Scientist: The target is the ALG13-like subunit of UDP-N-acetylglucosamine transferase, from Eumetazoa. Its sequence is: MKNIFVTVGTTEFDSLLNAVTSTKVLDHFVEKGYTHLTLQKGRGQFELSKENHKCLKIECFDYKDSIAGDMNEASLVISHAGAGSILETLSLWKPLIVVVNEELMDNHQFELASKMADEGYLFYCTCASLLETLQTKDLTQLKHKQPVDEKVFGNFLNEFVGIVSS

The starting 80-residue minibinder is: SGGMFEIMYIVLKHMPKEERERKLRKANELWPGSGDFFREVIENPEKLELLRELEEALMTGKVTSKEEVKEYIEELRRRQ

Here is the predicted structure of the unmutated complex.
């Protein structure tokens, strides 16, 4: 199984959900060997079409008590520019594409995404440039977790990340 | 050299100050000195390398307890 998890958290960002479910983007996911696409739509009005796309199983939900399972199973996360979502995704060292909502134009969210991208932790784009980003960016070039099995480090990370991302 | 402490630093730096302070106080409660240390680096970005040193010490087992972390943070803060 090769999974994509798309999240807008608890916000409203229907244009992202429409972009990731467009025919060309879905064709690209199938071409890259993805088998599952899970969408967290938040507060929006997005409705998933009844038809599946080729071999790609598409699921959608608005809210769960925990998305940790969806994050852990993901081979790629596509997320809105929320700081909590970015930190949660990167704490699991998942490949991450952040889609900035140009209509909101929140300088804090753009500055965060831009800085993280400059440091090699994620790629960012807009809904309009999402397909081009998927086609041209090499996810294997993003920074990834080095093997570490030190208990105190793990405890520190779990507690501190939990505080910062809440 | 980048890692989770740099990621947390960037996230904390880009949140509203009131929210950041609440979270740093909670961090101090669980890991004494940690919130104060992150605040110092946020206010003095040239000290970012000290955060990387702390992360490396934890990753390599140079420090292995909450008390050792507190003591190491105090040492790092004294260097400047």

Where does it sit?

Colleague: On a mostly helical surface, including the target's C-terminal helix. All structures and outcomes here are computed, and nothing is measured. Residues we number above 80 are the target's; the others are the binder's.

Scientist: Round one is Met4Trp+Glu55Leu. Met4, in helix 1, touches Ser91, Trp93 and Leu157; Glu55, in helix 4, touches Phe153. How does predicted affinity change?

Colleague: It falls sharply, so the starting design remains our baseline. No reliable pose emerges; tryptophan may be too bulky here.

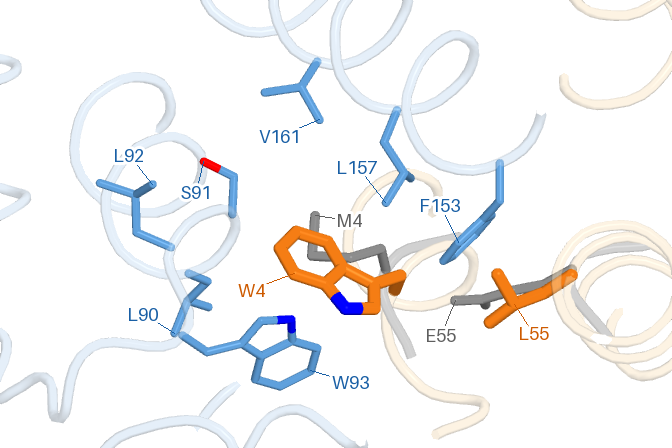
Met4Trp+Glu55Leu overlaid on the earlier pose, with old side chains gray, new ones orange, and target residues including Trp93 and Phe153 blue. In every panel, a dashed line is a polar contact in that particular model; the text follows the consensus of the predictions, so the two can differ.

Scientist: Take Lys13Ser+His14Phe+Leu58Met. In helix 1, Lys13 has no lasting contact and His14 meets Glu111 and Leu112. Leu58, in helix 4, meets Val152, Phe153 and Phe156. Is the binder less sticky?

Colleague: No, it is predicted to be stickier, and becomes the baseline. Phe14 adds Lys115, Met58 keeps leucine's partners, and Ser13 stays free. Extra nonpolar packing may help, but no mutation is isolated.

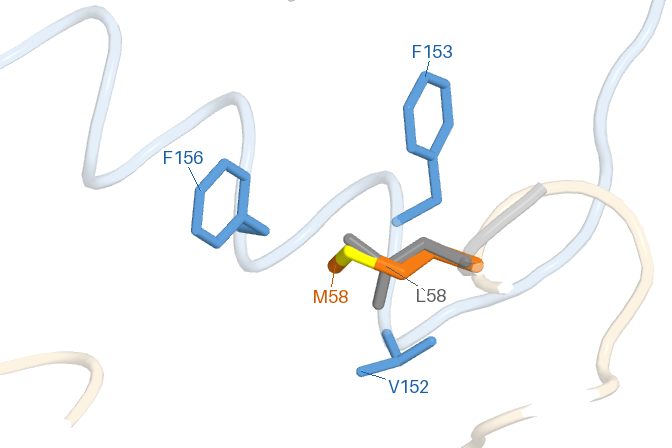
Leu58Met beside target Val152, Phe153 and Phe156.

Scientist: What does Leu12Phe+Met59Phe+Ser65Thr do to the interaction? Leu12 touches Val164, Met59 touches Val148 and Phe153, and loop residue Ser65 grazes Val152.

Colleague: It loosens the modelled interaction and is dropped. Phe12 adds Phe160 and Phe59 adds Lys145, but nearby contacts rearrange, so the rings may disturb the fit.

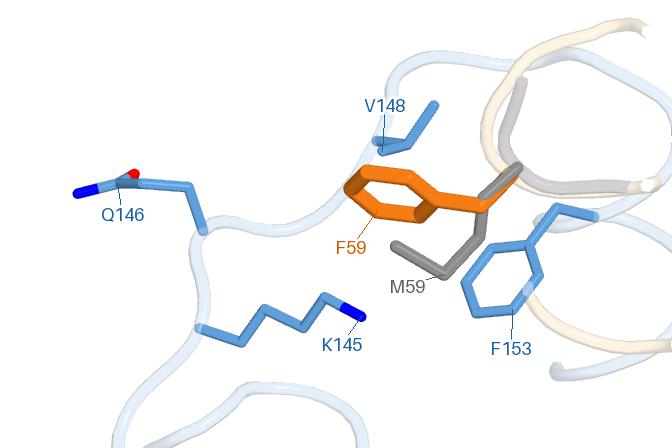
Met59Phe beside target Lys145, Val148 and Phe153.

Scientist: Phe14 lies against Glu111, Leu112 and Lys115, and Met58 against Val152, Phe153 and Phe156. Describe the affinity after Phe14Val+Met58Ala.

Colleague: Predicted affinity falls steeply, with no dependable pose, and the baseline stands. Shortening both side chains probably leaves two patches underfilled.

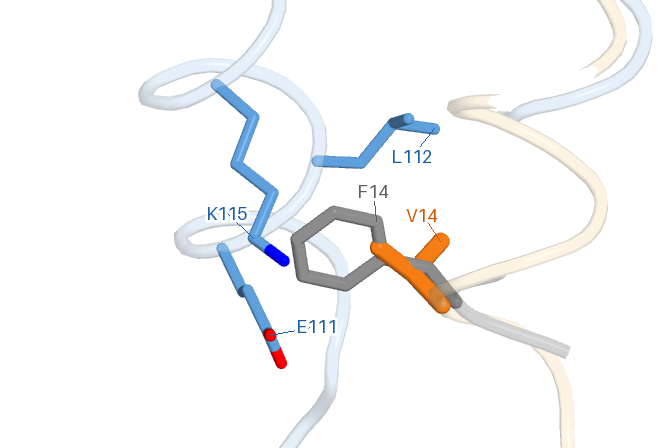
Phe14Val beside target Glu111, Leu112 and Lys115.

Scientist: With Met8Leu+Glu40Leu+Met58Leu, is it less sticky? Met8 touches Phe160 and Val161, Glu40 in helix 3 has no steady partner, and Met58 sits as before.

Colleague: No, about equally sticky in the prediction, so we keep the baseline. Leu8 adds Leu87 and Val164, and Leu58 retains methionine's partners. Either flexible nonpolar side chain seems acceptable at both positions.

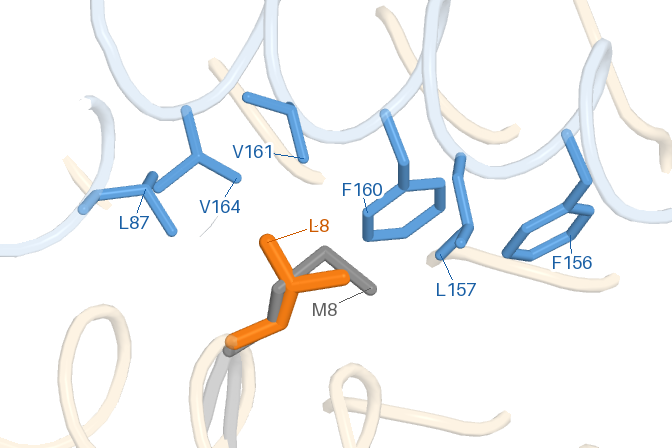
Met8Leu among target Leu87, Phe160, Val161 and Val164.

Scientist: Say what Met4Phe+Thr64Trp does. Met4 rests on Ser91, Trp93 and Leu157; loop residue Thr64 brushes Val152.

Colleague: It greatly loosens the predicted interaction and is discarded. Phe4 trades Trp93 for Val161, while Trp64 stays peripheral. Together with round one, this suggests position 4 accommodates rings poorly.

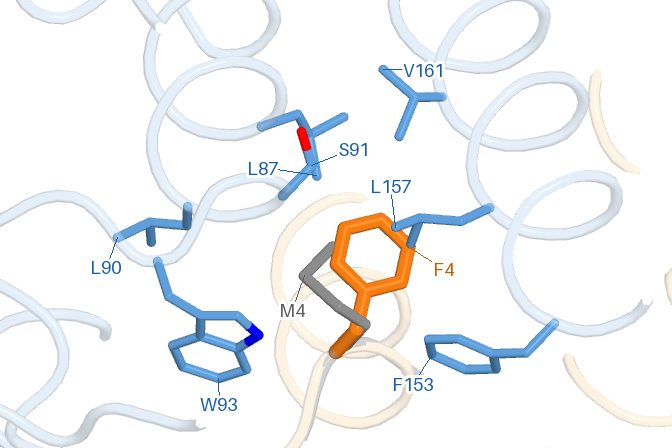
Met4Phe near target Ser91, Trp93, Leu157 and Val161.

Scientist: How does affinity respond to Gly3Trp+Ile10Trp+Val11Arg? Gly3's loop backbone hydrogen-bonds to Tyr121, Ile10 touches Lys115 and Met116, and Val11 touches Val164.

Colleague: Predicted affinity drops sharply; the baseline stays. The binder shifts, and Trp3 and Trp10 find no stable partners, though Arg11 still meets Val164. Added bulk and charge probably unseat helix 1.

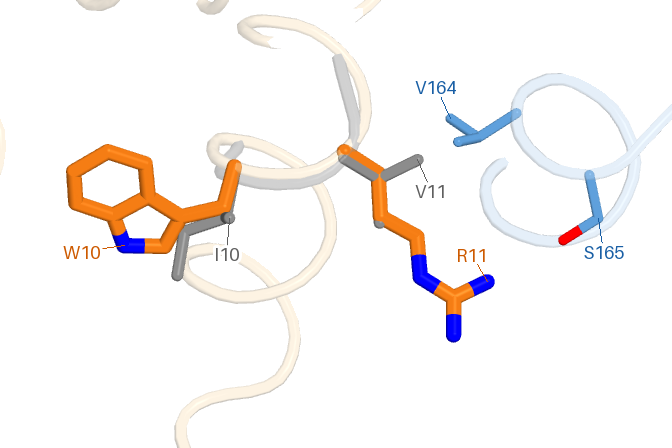
Val11Arg+Ile10Trp with target Val164 and Ser165, the old binder overlaid on the new pose.

Scientist: Does Ile7Lys+Trp31Tyr make it less sticky? Ile7 contacts Leu90, Trp93 and Tyr121. Loop residue Trp31 covers Val152, Asn155 and Phe156 and hydrogen-bonds to Glu159.

Colleague: Yes, it is predicted to be less sticky, and is set aside. The pose moves, Lys7 disengages, and Tyr31 hydrogen-bonds to Phe156's backbone. Burying lysine's charge in a nonpolar patch is probably costly.

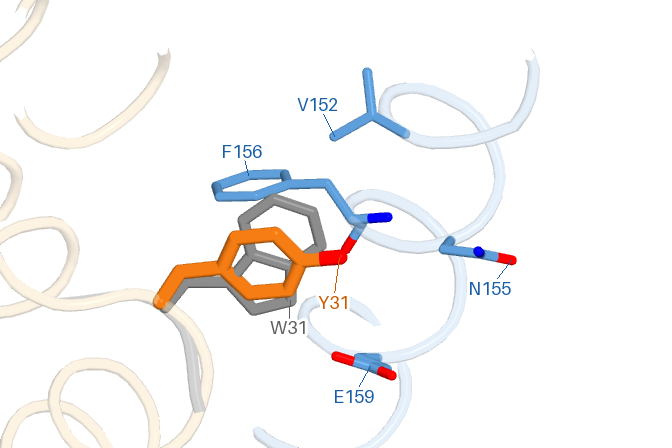
Trp31Tyr near target Phe156 and Glu159, the old binder overlaid on the new pose.

Scientist: What does Leu30Lys+Arg52Asp do? Leu30, in helix 2, touches Ile163; Arg52, in helix 4, has no regular contact.

Colleague: It tightens the modelled interaction, and both mutations carry forward. Lys30 only skims Glu159 and Ile163, and Asp52 stays free. Elsewhere, Gly2's backbone gains a hydrogen bond to Lys145. Lysine might complement Glu159's charge, but the contacts offer no clear explanation.

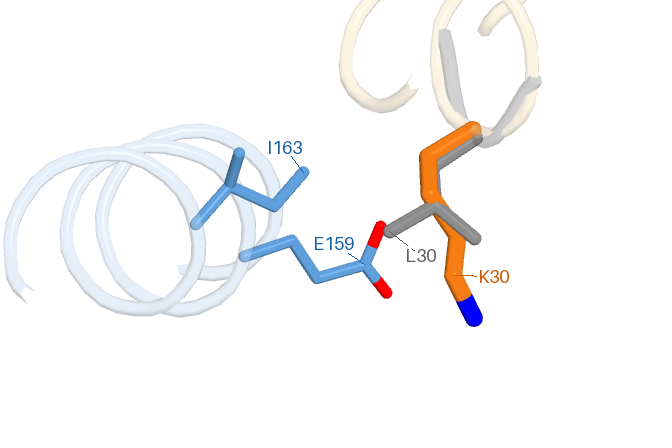
Leu30Lys near target Glu159 and Ile163.

Scientist: Met8 now touches Phe160, and Val11 touches Val164. Describe the change with Met8Phe+Val11Ile.

Colleague: Predicted affinity falls, so neither is kept. Both reach Leu87; Phe8 also adds Leu157 and Val161, and Ile11 adds Met116. Leu12 loses Phe160, so perhaps this face becomes crowded. More contact need not mean a better fit.

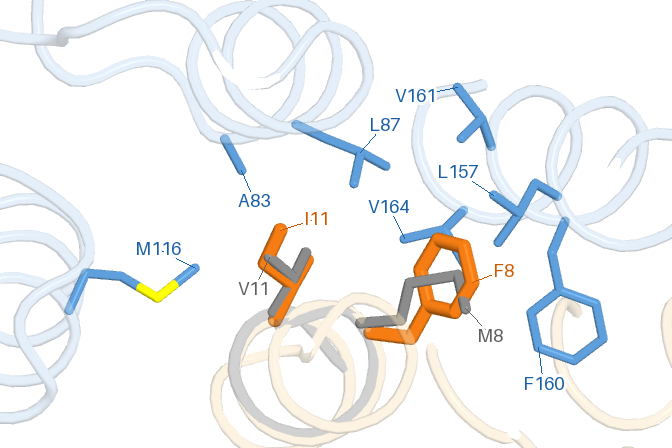
Met8Phe+Val11Ile among target Leu87, Met116, Phe160 and Val164.

Scientist: Is Ala27Leu+Met59Arg less sticky? Ala27, in helix 2, meets Phe160; Met59, in helix 4, meets Val148 and Phe153.

Colleague: No, stickier by prediction, making it the baseline. Leu27 spans Phe156, Phe160 and Ile163, plausibly filling nonpolar space. Arg59 keeps methionine's partners, adds Lys145 and hydrogen-bonds to Gln146's backbone. Either mutation could be responsible.

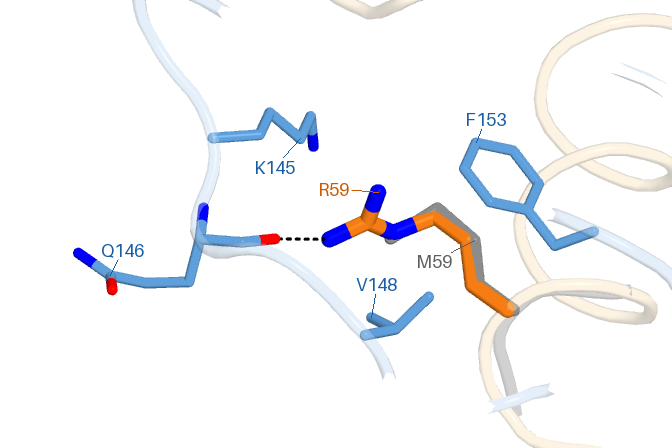
Met59Arg beside target Lys145, Gln146, Val148 and Phe153.

Scientist: Say what Phe14His+Thr60Arg+Lys66Tyr does. Phe14 contacts Glu111, Leu112 and Lys115, while Thr60 grazes Glu150 and Lys66, in helix 5, grazes Glu159.

Colleague: Nothing notable; the predicted interaction holds, as does the baseline. His14 keeps those partners and adds a backbone hydrogen bond to His108, while the other two remain marginal. Either ring seems to serve at 14.

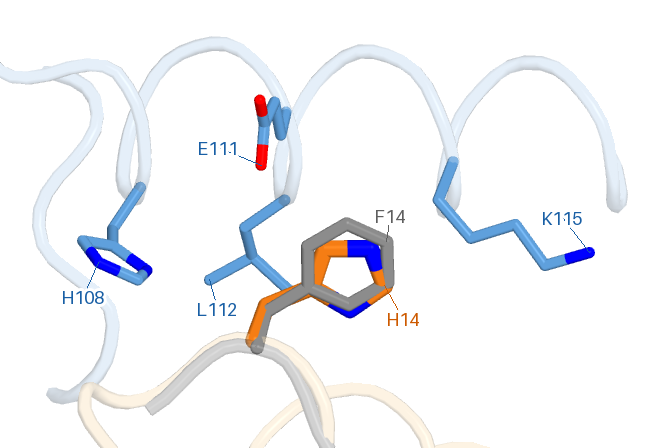
Phe14His beside target His108, Glu111, Leu112 and Lys115.

Scientist: What happens to affinity with Gly3Tyr+Trp31Ser+Thr64Trp? Gly3 bonds to Tyr121, Trp31 covers Val152, Asn155, Phe156 and Glu159, and Thr64 brushes Val152.

Colleague: Predicted affinity plunges, leaving no trustworthy pose, so the baseline stays. Serine presumably cannot replace tryptophan's broad surface, and position 3 may lack room for a ring.

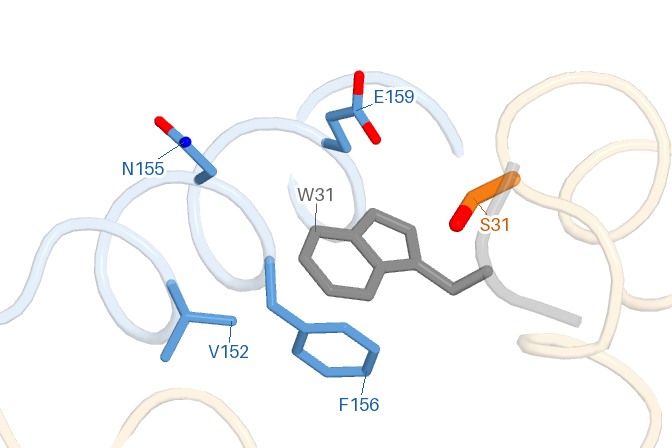
Trp31Ser overlaid on the earlier pose, near target Val152, Asn155, Phe156 and Glu159.

Scientist: Leu27 touches Phe156, Phe160 and Ile163, and Thr64 still skims Val152. Is Leu27Arg+Thr64Ser less sticky?

Colleague: Yes, in the prediction, and it is dropped. Arg27 hydrogen-bonds to Phe156's backbone but loses Ile163. That bond probably cannot repay placing a charge among hydrophobic residues.

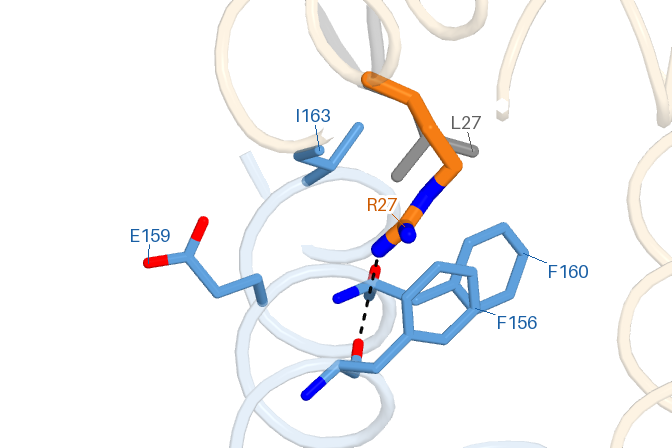
Leu27Arg near target Phe156, Phe160 and Ile163.

Scientist: What does Lys23Arg+Lys30Phe do in helix 2? Lys23 touches Ile163 and Val164 and bonds to the backbones of Ile163 and Ser166; Lys30 now rests on Glu159.

Colleague: The modelled interaction holds, and the baseline is unchanged. Arg23 loses the Ile163 hydrogen bond, while Phe30 gains packing there. Small effects may cancel.

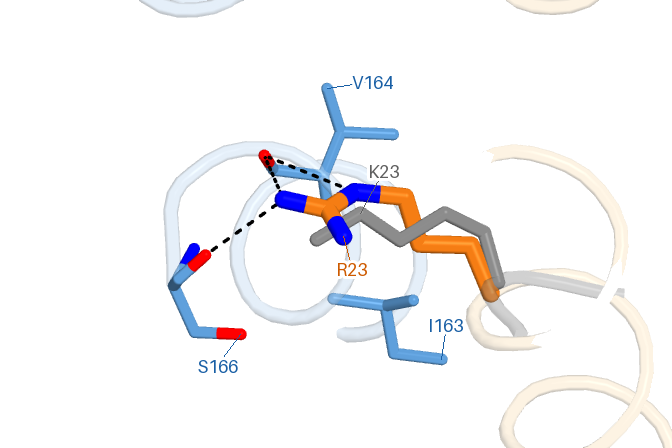
Lys23Arg beside target Ile163, Val164 and Ser166.

Scientist: Describe the effect of Lys30Tyr+Trp31Tyr. Both old residues touch Glu159, and Trp31 also covers Val152, Asn155 and Phe156.

Colleague: Predicted affinity holds steady, so neither is adopted. Tyr30 adds Ile163; Tyr31 keeps Phe156 and Glu159 and bonds to Phe156's backbone. Tyrosine seems adequate at 31, which points toward Ile7Lys in round eight, although the backgrounds differ.

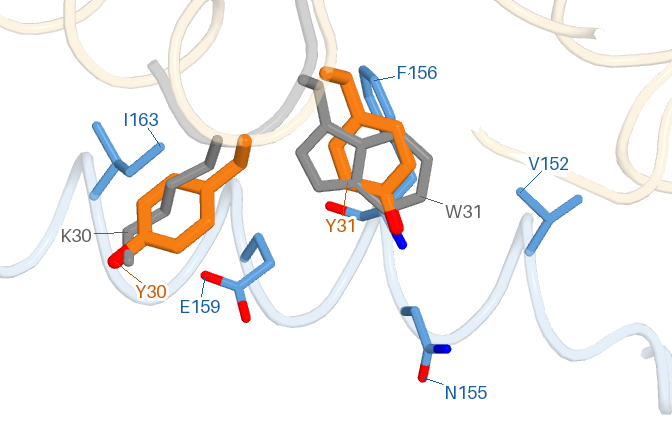
Lys30Tyr+Trp31Tyr near target Phe156, Glu159 and Ile163.

Scientist: Which design is best overall?

Colleague: The one carrying Lys13Ser+His14Phe+Ala27Leu+Leu30Lys+Arg52Asp+Leu58Met+Met59Arg. It is predicted to be far better than the start, with a confidently modelled interface: SGGMFEIMYIVLSFMPKEERERKLRKLNEKWPGSGDFFREVIENPEKLELLDELEEAMRTGKVTSKEEVKEYIEELRRRQ

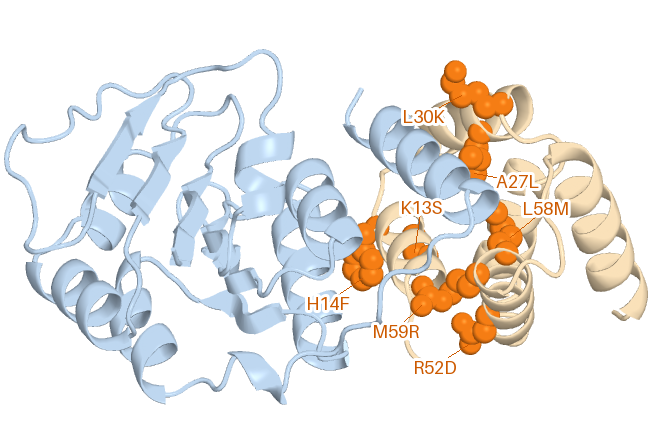
The final complex, target pale blue and binder pale orange, with side chains changed from the start as orange spheres.

Scientist: What does this target want from a binder?

Colleague: The predictions favor nonpolar cover over its Phe153, Phe156, Phe160 and Ile163: binder Phe5, leucine at 27, methionine or leucine at 8 and 58, and tryptophan or tyrosine at 31. Against the neighboring surface, they favor glycine at 3, methionine at 4, isoleucine at 7 and 10, and a ring at 14. At the edges, long basic side chains at 23 and 59 can hydrogen-bond to the target's backbone.

Because the mutations come in groups, these preferences are inferences. The predictions argue against rings at 3, 4, 8 and 10, positive charge at 7, 11 and 27, and small side chains at 14, 31 and 58.